Engineer: The binder covers two helical stretches and the C-terminal tail of an HK97 gp10 family phage protein from Actinomycetes.

The target sequence is MIADLDLDTNGVRLTVTGLSRTIKRLEKAGAAAQDMRDLMHEVGTIVLAAAQPRAPRRSGRLARTGRAGHGKTKAVVRYGGARAPYAGVIHYGWPDHHIRGRHWVDAALAATRPQQLATLERGITRILKQADLI

The starting design, a 72-residue minibinder, is ELHPAIRNSPRLRRAWERLSAVLDPEDKELFSKADLLQAEYEAYVNALQRARTPEEVRRVVERMKRLIRAGQ

A model of the two together, with the target as the first chain:
């Protein structure tokens, strides 16, 4: 409904989607693109905050690669990159090498779904008010 | 005729009944075909619940129409 999880060859990327039609409609009706980007960032930050304590390897290296990204229609949480290129393997697992997937971003997404929805409701109401659409 | 999110919620259905009393046939057609996100419907229902006068209701209706038309 709201989220897809993509495997990136350089890491783990979660994209919260399913809002494109709504965001496009809001923009065409006069809503500011920055307000929609801010809402997407807020959603990504919620998921990231829950993912951080769940990230494996307490040394902090993998956890420190966690970032919240955003666009107008997407909220993004990603891990990995050059500093932790193994993030995808740790998240999804690698059975041939006896590595069981840890799925900590999936868990964070599931744990925060009520907060994500509440945030979307408040944010959409705020955007409607700012655009004089409500 | 009614969007499933509206039809399946007593609160949204009741708000729709209030709204329908002031919509002409073209507006009813517009609203029946709207495919708003649940959060958008909730925002407008809350606004209708806060409206105290016919003028306030009409303002909510006009703003909702503007959003719906932008999506079409």
């Amino acid at each position: 409904m709201i989220a897809d999880l993509d495997l990136d060859t350089n890491g783990v990327r979660l994209t919260v989607t399913g809002l494109s039609r709504t965001i496009k409609r809001l923009e065409k009706a006069g809503a500011a693109a920055q307000d929609m980007r801010d809402l997407m960032h807020e959603v990504g930050t919620i998921v990231l905050a829950a993912a951080q304590p769940r990230a494996p390897r307490r040394s902090g290296r993998l956890a420190r690669t966690g970032r919240a990204g955003h666009g107008k229609t997407k909220a993004v949480v990603r891990y990995g990159g050059a500093r932790a290129p193994y993030a995808g393997v740790i998240h999804y697992g690698w059975p041939d090498h006896h590595i069981r997937g840890r799925h900590w971003v999936d868990a964070a997404l599931a744990a925060t779904r009520p907060q994500q929805l509440a945030t979307l409701e408040r944010g959409i109401t705020r955007i409607l008010k700012q655009a004089d659409l409500i | 005729e009614l969007h499933p999110a509206i039809r399946n919620s007593p609160r949204l259905r009741r708000a729709w009944e209030r709204l329908s009393a002031v919509l002409d046939p073209e507006d009813k057609e517009l609203f029946s075909k709207a495919d708003l996100l649940q959060a958008e419907y909730e925002a407008y229902v809350n606004a209708l619940q806060r409206a105290r006068t016919p003028e306030e209701v009409r303002r909510v209706v006009e703003r909702m129409k503007r959003l719906i038309r932008a999506g079409q």

What does that surface offer?

Analyst: Target L19, L26, L128, L133 and I134 provide hydrophobic surface among charged residues such as R25, E121 and D132. The binder meets it with a loop and its fourth and fifth helices. All structures and outcomes here are computed predictions, unverified by measurement.

Engineer: With the starting design as the current lead, how would the binder substitution Y44F change the interaction?

Analyst: It is predicted to weaken it greatly. Y44, on helix 4, rests against target L128, L133 and I134 and hydrogen-bonds to the L133 backbone. Phenylalanine lacks only the hydroxyl, yet this candidate has no reliable docked position, suggesting that the bond matters.

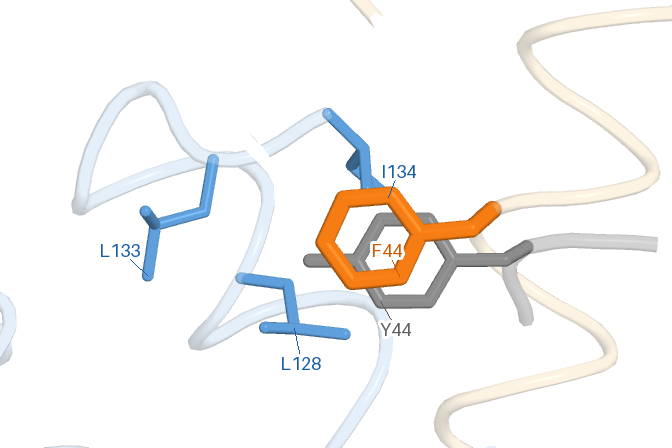
Y44F beside target L128, L133 and I134, with the old side chain gray, the new one orange and target residues blue. Dashes in these pictures mark polar contacts in a single prediction; the discussion ignores those that don't recur across predictions.

Engineer: Would Y44W bind more weakly than the current lead, or more strongly?

Analyst: More weakly, by prediction. Tryptophan only grazes target I134 and loses the backbone bond, although binder L67 gains contact with target L133. The larger ring probably fits poorly here.

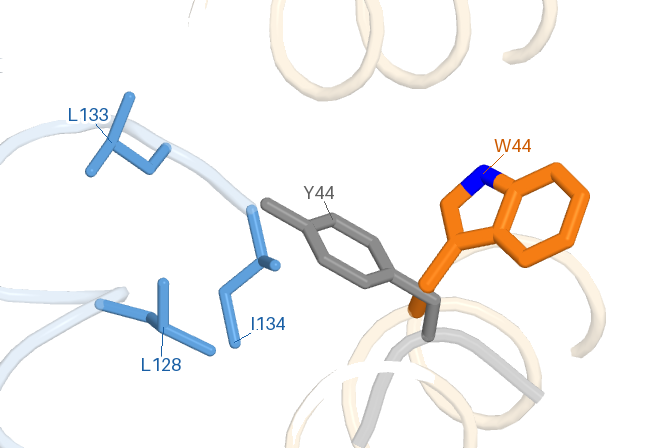
Y44W beside target L128, L133 and I134.

Engineer: Is E40A better, worse or the same for binding?

Analyst: Far worse, as modelled. E40, on helix 4, lies against target T22 and forms a salt bridge with target R25. Alanine has neither the reach nor the charge, which may explain why no dependable complex emerges.

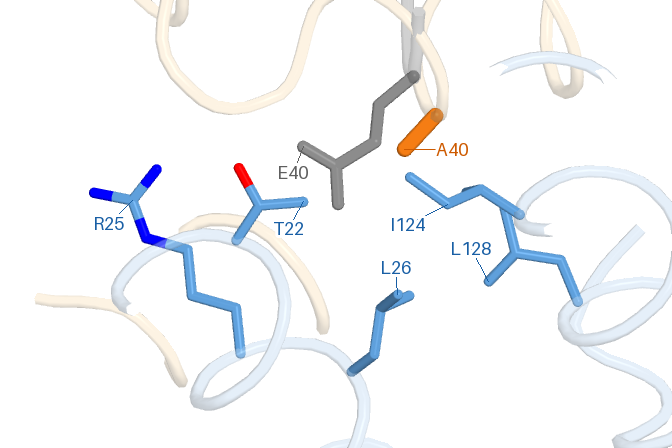
E40A with target T22, R25 and their neighbors.

Engineer: How do L36F and A70D together change affinity?

Analyst: They are expected to lower it sharply. In the current lead, loop residue L36 touches target R25, and A70, on helix 5, touches target K28 and A29. The candidate's placement is uncertain, and neither substitution can be blamed alone.

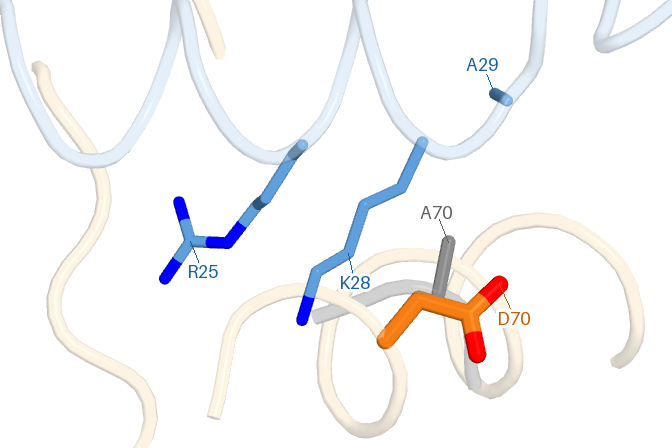
A70D near target R25, K28 and A29.

Engineer: How would A43H change the interaction?

Analyst: The prediction is a much weaker one. A43, on helix 4, just brushes target T125, L128 and I134. Histidine gives no convincing arrangement, perhaps because the space is too narrow for it.

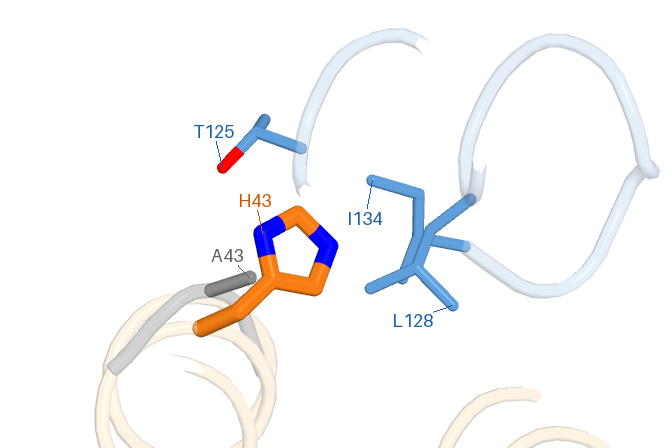
A43H near target T125, L128 and I134.

Engineer: Would Y44L bind more weakly or more strongly?

Analyst: Much more weakly in the model, with no trustworthy placement. Leucine stays hydrophobic but cannot make tyrosine's bond to the target L133 backbone, again suggesting that hydrophobicity is insufficient here.

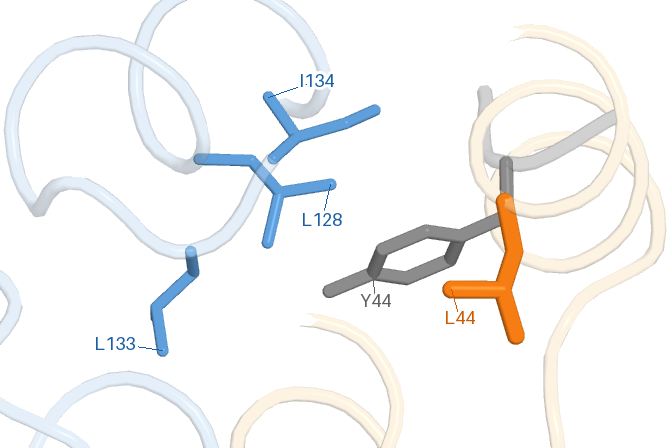
Y44L laid onto the earlier design's pose, beside target L128, L133 and I134.

Engineer: Is A39R better, worse or the same?

Analyst: Far worse for predicted binding. A39, on helix 4, sits against target E121. Arginine could in principle pair with that acid, but the candidate has no settled pose, so bulk may outweigh the matching charge.

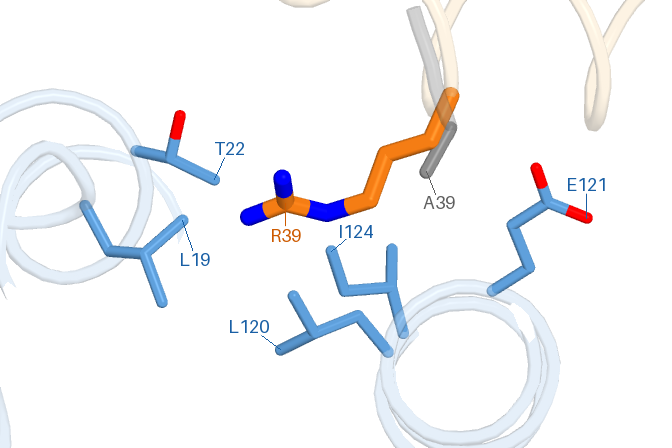
A39R laid onto the earlier design's pose, near target L120, E121 and I124.

Engineer: How does L67I with A70Q change affinity?

Analyst: Computed affinity falls steeply. On helix 5, L67 lies against target R25 and L26, and A70 against target K28 and A29. Altered branching or added length might disturb that fit, but the candidate's contacts are uncertain and the effects inseparable.

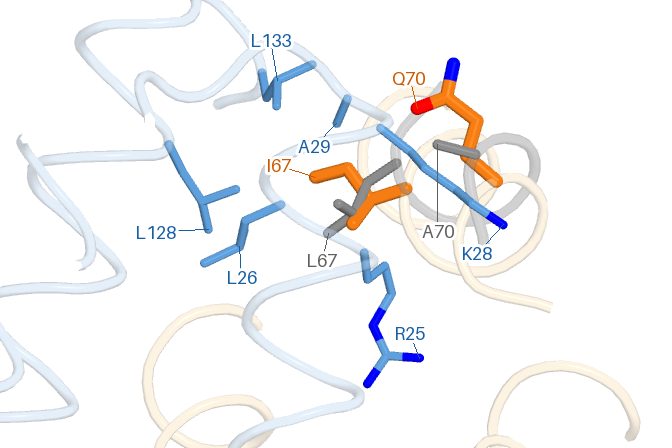
L67I and A70Q near target R25, L26, K28 and A29.

Engineer: How would L36F with L67Y change the interaction?

Analyst: It is predicted to strengthen it greatly, and this candidate becomes the current lead. F36 keeps leucine's contact with target R25. Y67 retains target R25 and L26 and adds A29, L128 and L133, plausibly helping by spanning both helices and the tail, though neither substitution is isolated.

Elsewhere, binder Q38 and A39 gain contact with target L117 and L120 respectively, and binder E40 gains a hydrogen bond to target T22. Binder D35 loses its backbone bond to target R25, and binder A70 leaves target K28.

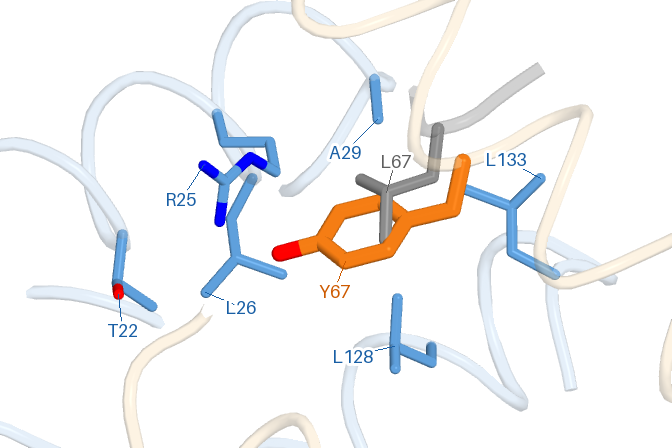
L67Y among target R25, L26, A29, L128 and L133.

Engineer: Would adding E40Y and E42K make binding weaker or stronger?

Analyst: Far weaker, the model suggests, with no reliable pose. Tyrosine replaces an acid that bonds to target T22, touches I124 and pairs with R25. Lysine replaces a helix 4 residue lying against target E121. Losing binder E40 could suffice, judging from E40A, but E42K may contribute.

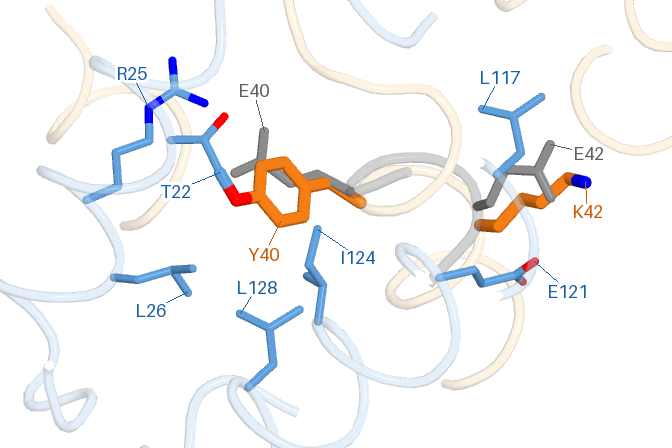
E40Y and E42K near target T22, R25, E121 and I124.

Engineer: Is A43F better, worse or the same as the current lead?

Analyst: Much worse, by prediction. Alanine only skims target E121, T125 and I134, and with phenylalanine the binder cannot be placed with confidence. As with histidine, light contact apparently doesn't mean room for a ring.

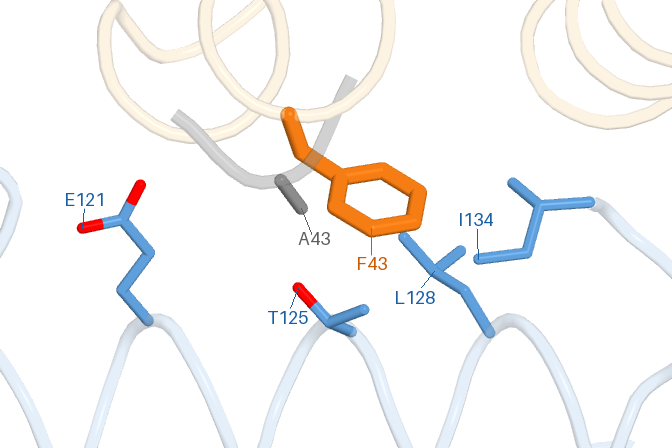
A43F near target E121, T125, L128 and I134.

Engineer: How does R63K change affinity?

Analyst: Predicted affinity is about unchanged, so the current lead stays. R63, on helix 5, forms a salt bridge with target D132, touches L133 and I134, and hydrogen-bonds to the I134 backbone. Lysine, also long and positive, preserves all of this. Binder D35 regains its backbone bond to target R25.

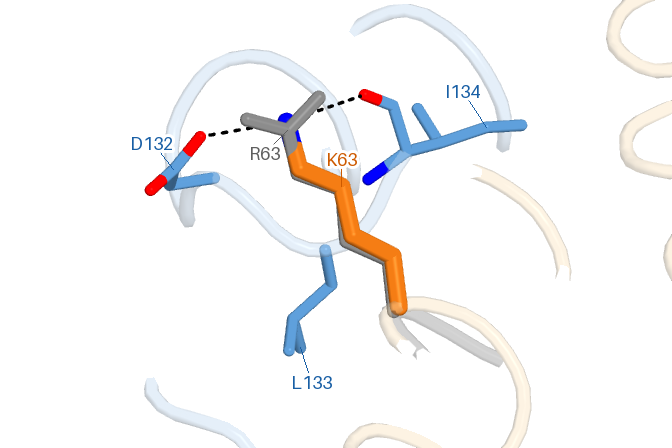
R63K beside target D132, L133 and I134.

Engineer: How would R63Y change the interaction?

Analyst: It would weaken it greatly, as modelled. Tyrosine still touches target L133 and I134, but the I134 backbone bond disappears, as do the salt bridges from binder positions 63 and 66 to target D132. Binder D35 regains its bond, apparently without compensating.

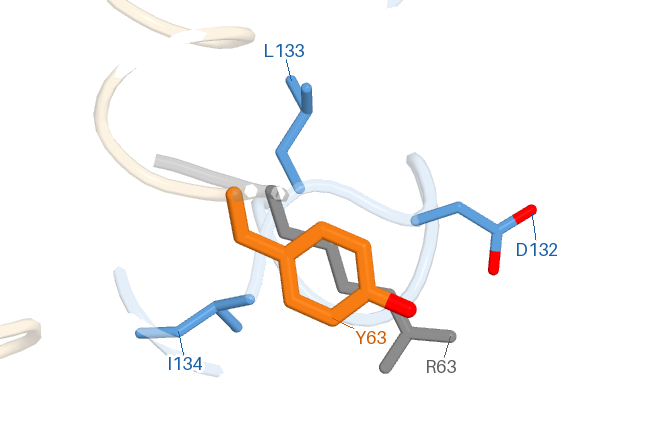
R63Y beside target D132, L133 and I134.

Engineer: Would R63N bind more weakly or more strongly?

Analyst: More strongly, by prediction, and it joins L36F and L67Y in the current lead. Asparagine touches target L133 and keeps the I134 backbone bond, while binder D35 regains its bond to target R25. Both salt bridges to target D132 vanish, as with tyrosine, so the I134 bond seems more important than charge. The contacts don't explain why asparagine beats lysine.

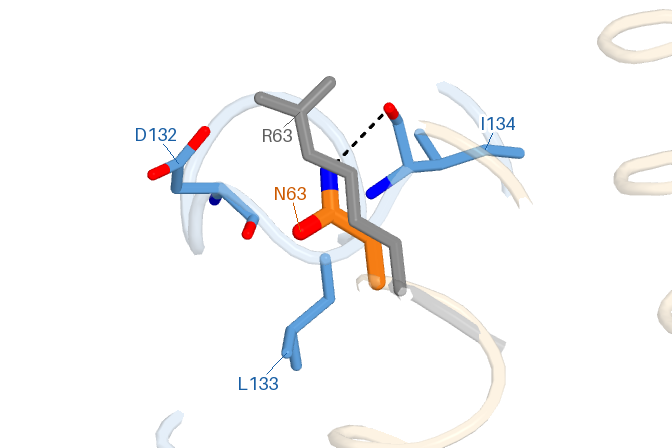
R63N beside target D132, L133 and I134.

Engineer: Is E42D with A43I better, worse or the same?

Analyst: Worse for computed binding. In the current lead, E42 touches target L117, whereas the shorter aspartate sits near the like charge of target E121. Isoleucine turns alanine's glancing contacts into packing against target E121, I124, T125, L128 and I134. However, binder E40 loses target I124, and binder N63 loses its bond to target I134. Repulsion, wedging or both could be responsible.

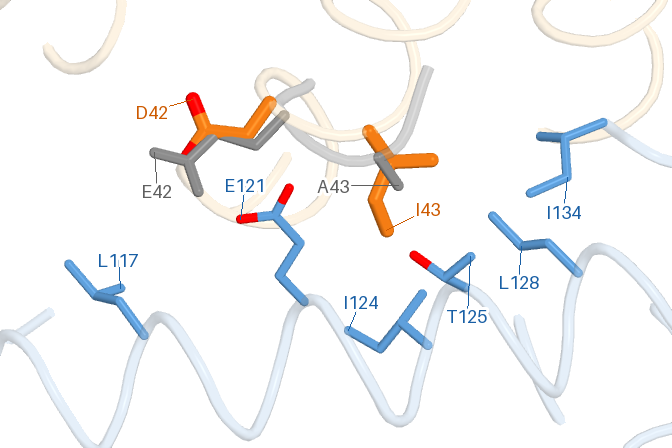
E42D and A43I near target L117, E121, T125 and I134.

Engineer: How does A70D alone change affinity?

Analyst: It is expected to leave it roughly unchanged, and isn't carried forward. Aspartate touches target A29 just as alanine does. Both L36F and A70D are therefore tolerated in this background, despite faring badly together in the starting design, so their effects seem to depend on context.

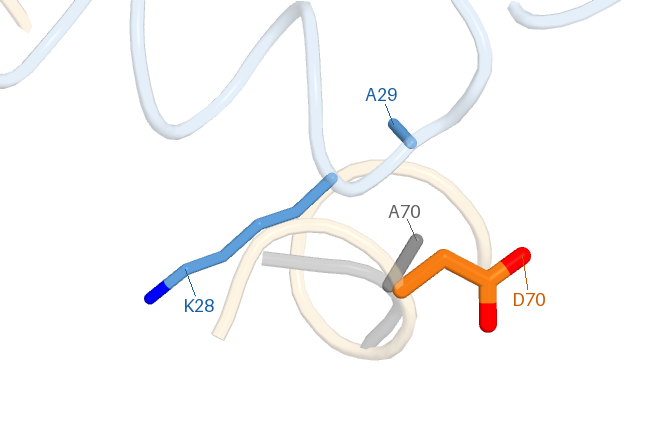
A70D beside target K28 and A29.

Engineer: How would E42V change the interaction?

Analyst: It is predicted to weaken it. Valine touches target E121 instead of L117, and binder N46 loses its hydrogen bond to target E121. The backbone bond to target R25 passes from binder D35 to A34, and binder A43 settles against target T125. That suggests a small, unfavorable shift in how the binder sits.

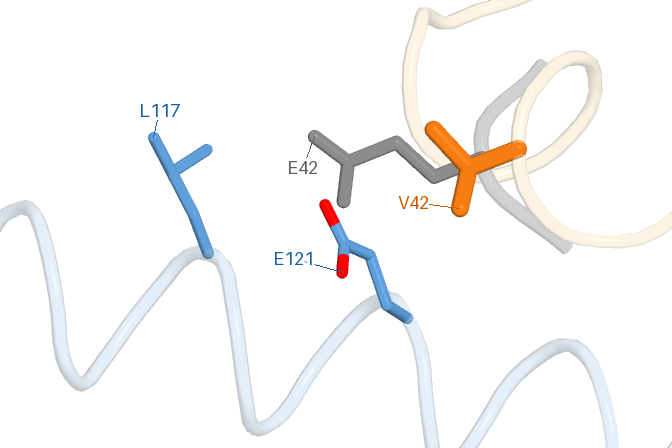
E42V beside target L117 and E121.

Engineer: Which design comes out best overall?

Analyst: The one carrying L36F, R63N and L67Y. It is predicted to bind far better than the start, with a confidently modelled interface.

Its sequence is ELHPAIRNSPRLRRAWERLSAVLDPEDKELFSKADFLQAEYEAYVNALQRARTPEEVRRVVENMKRYIRAGQ

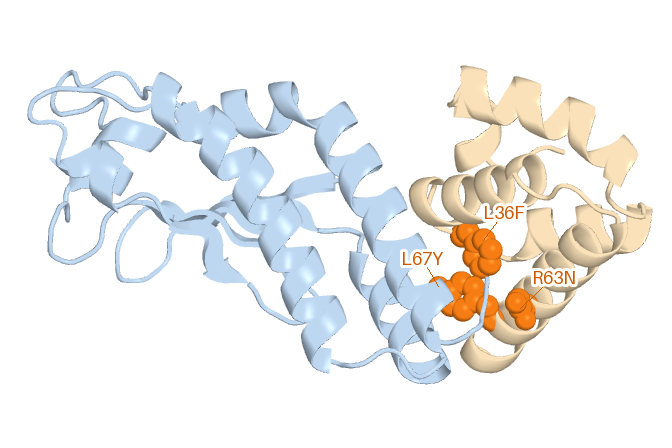
The whole final complex, with the target pale blue, the binder pale orange and the side chains from L36F, R63N and L67Y as orange spheres.

Engineer: What does this target want from a binder?

Analyst: The predictions favor hydrogen bonds to the backbone of its tail, from binder Y44 to target L133 and from binder position 63 to target I134. Asparagine does best at 63, with arginine and lysine behind it. They also favor glutamate at binder position 40, facing target T22 and R25, and the binder's aromatic pair F36 and Y67, with the tyrosine reaching across the hydrophobic patch.

On helix 4, they favor keeping alanine at 39 and 43 and glutamate at 42, while position 70 on helix 5 accepts alanine or aspartate in the final background. They argue against bulk at 39 or 43, tyrosine at 63, and replacements that strip binder E40 or Y44 of their polar contacts.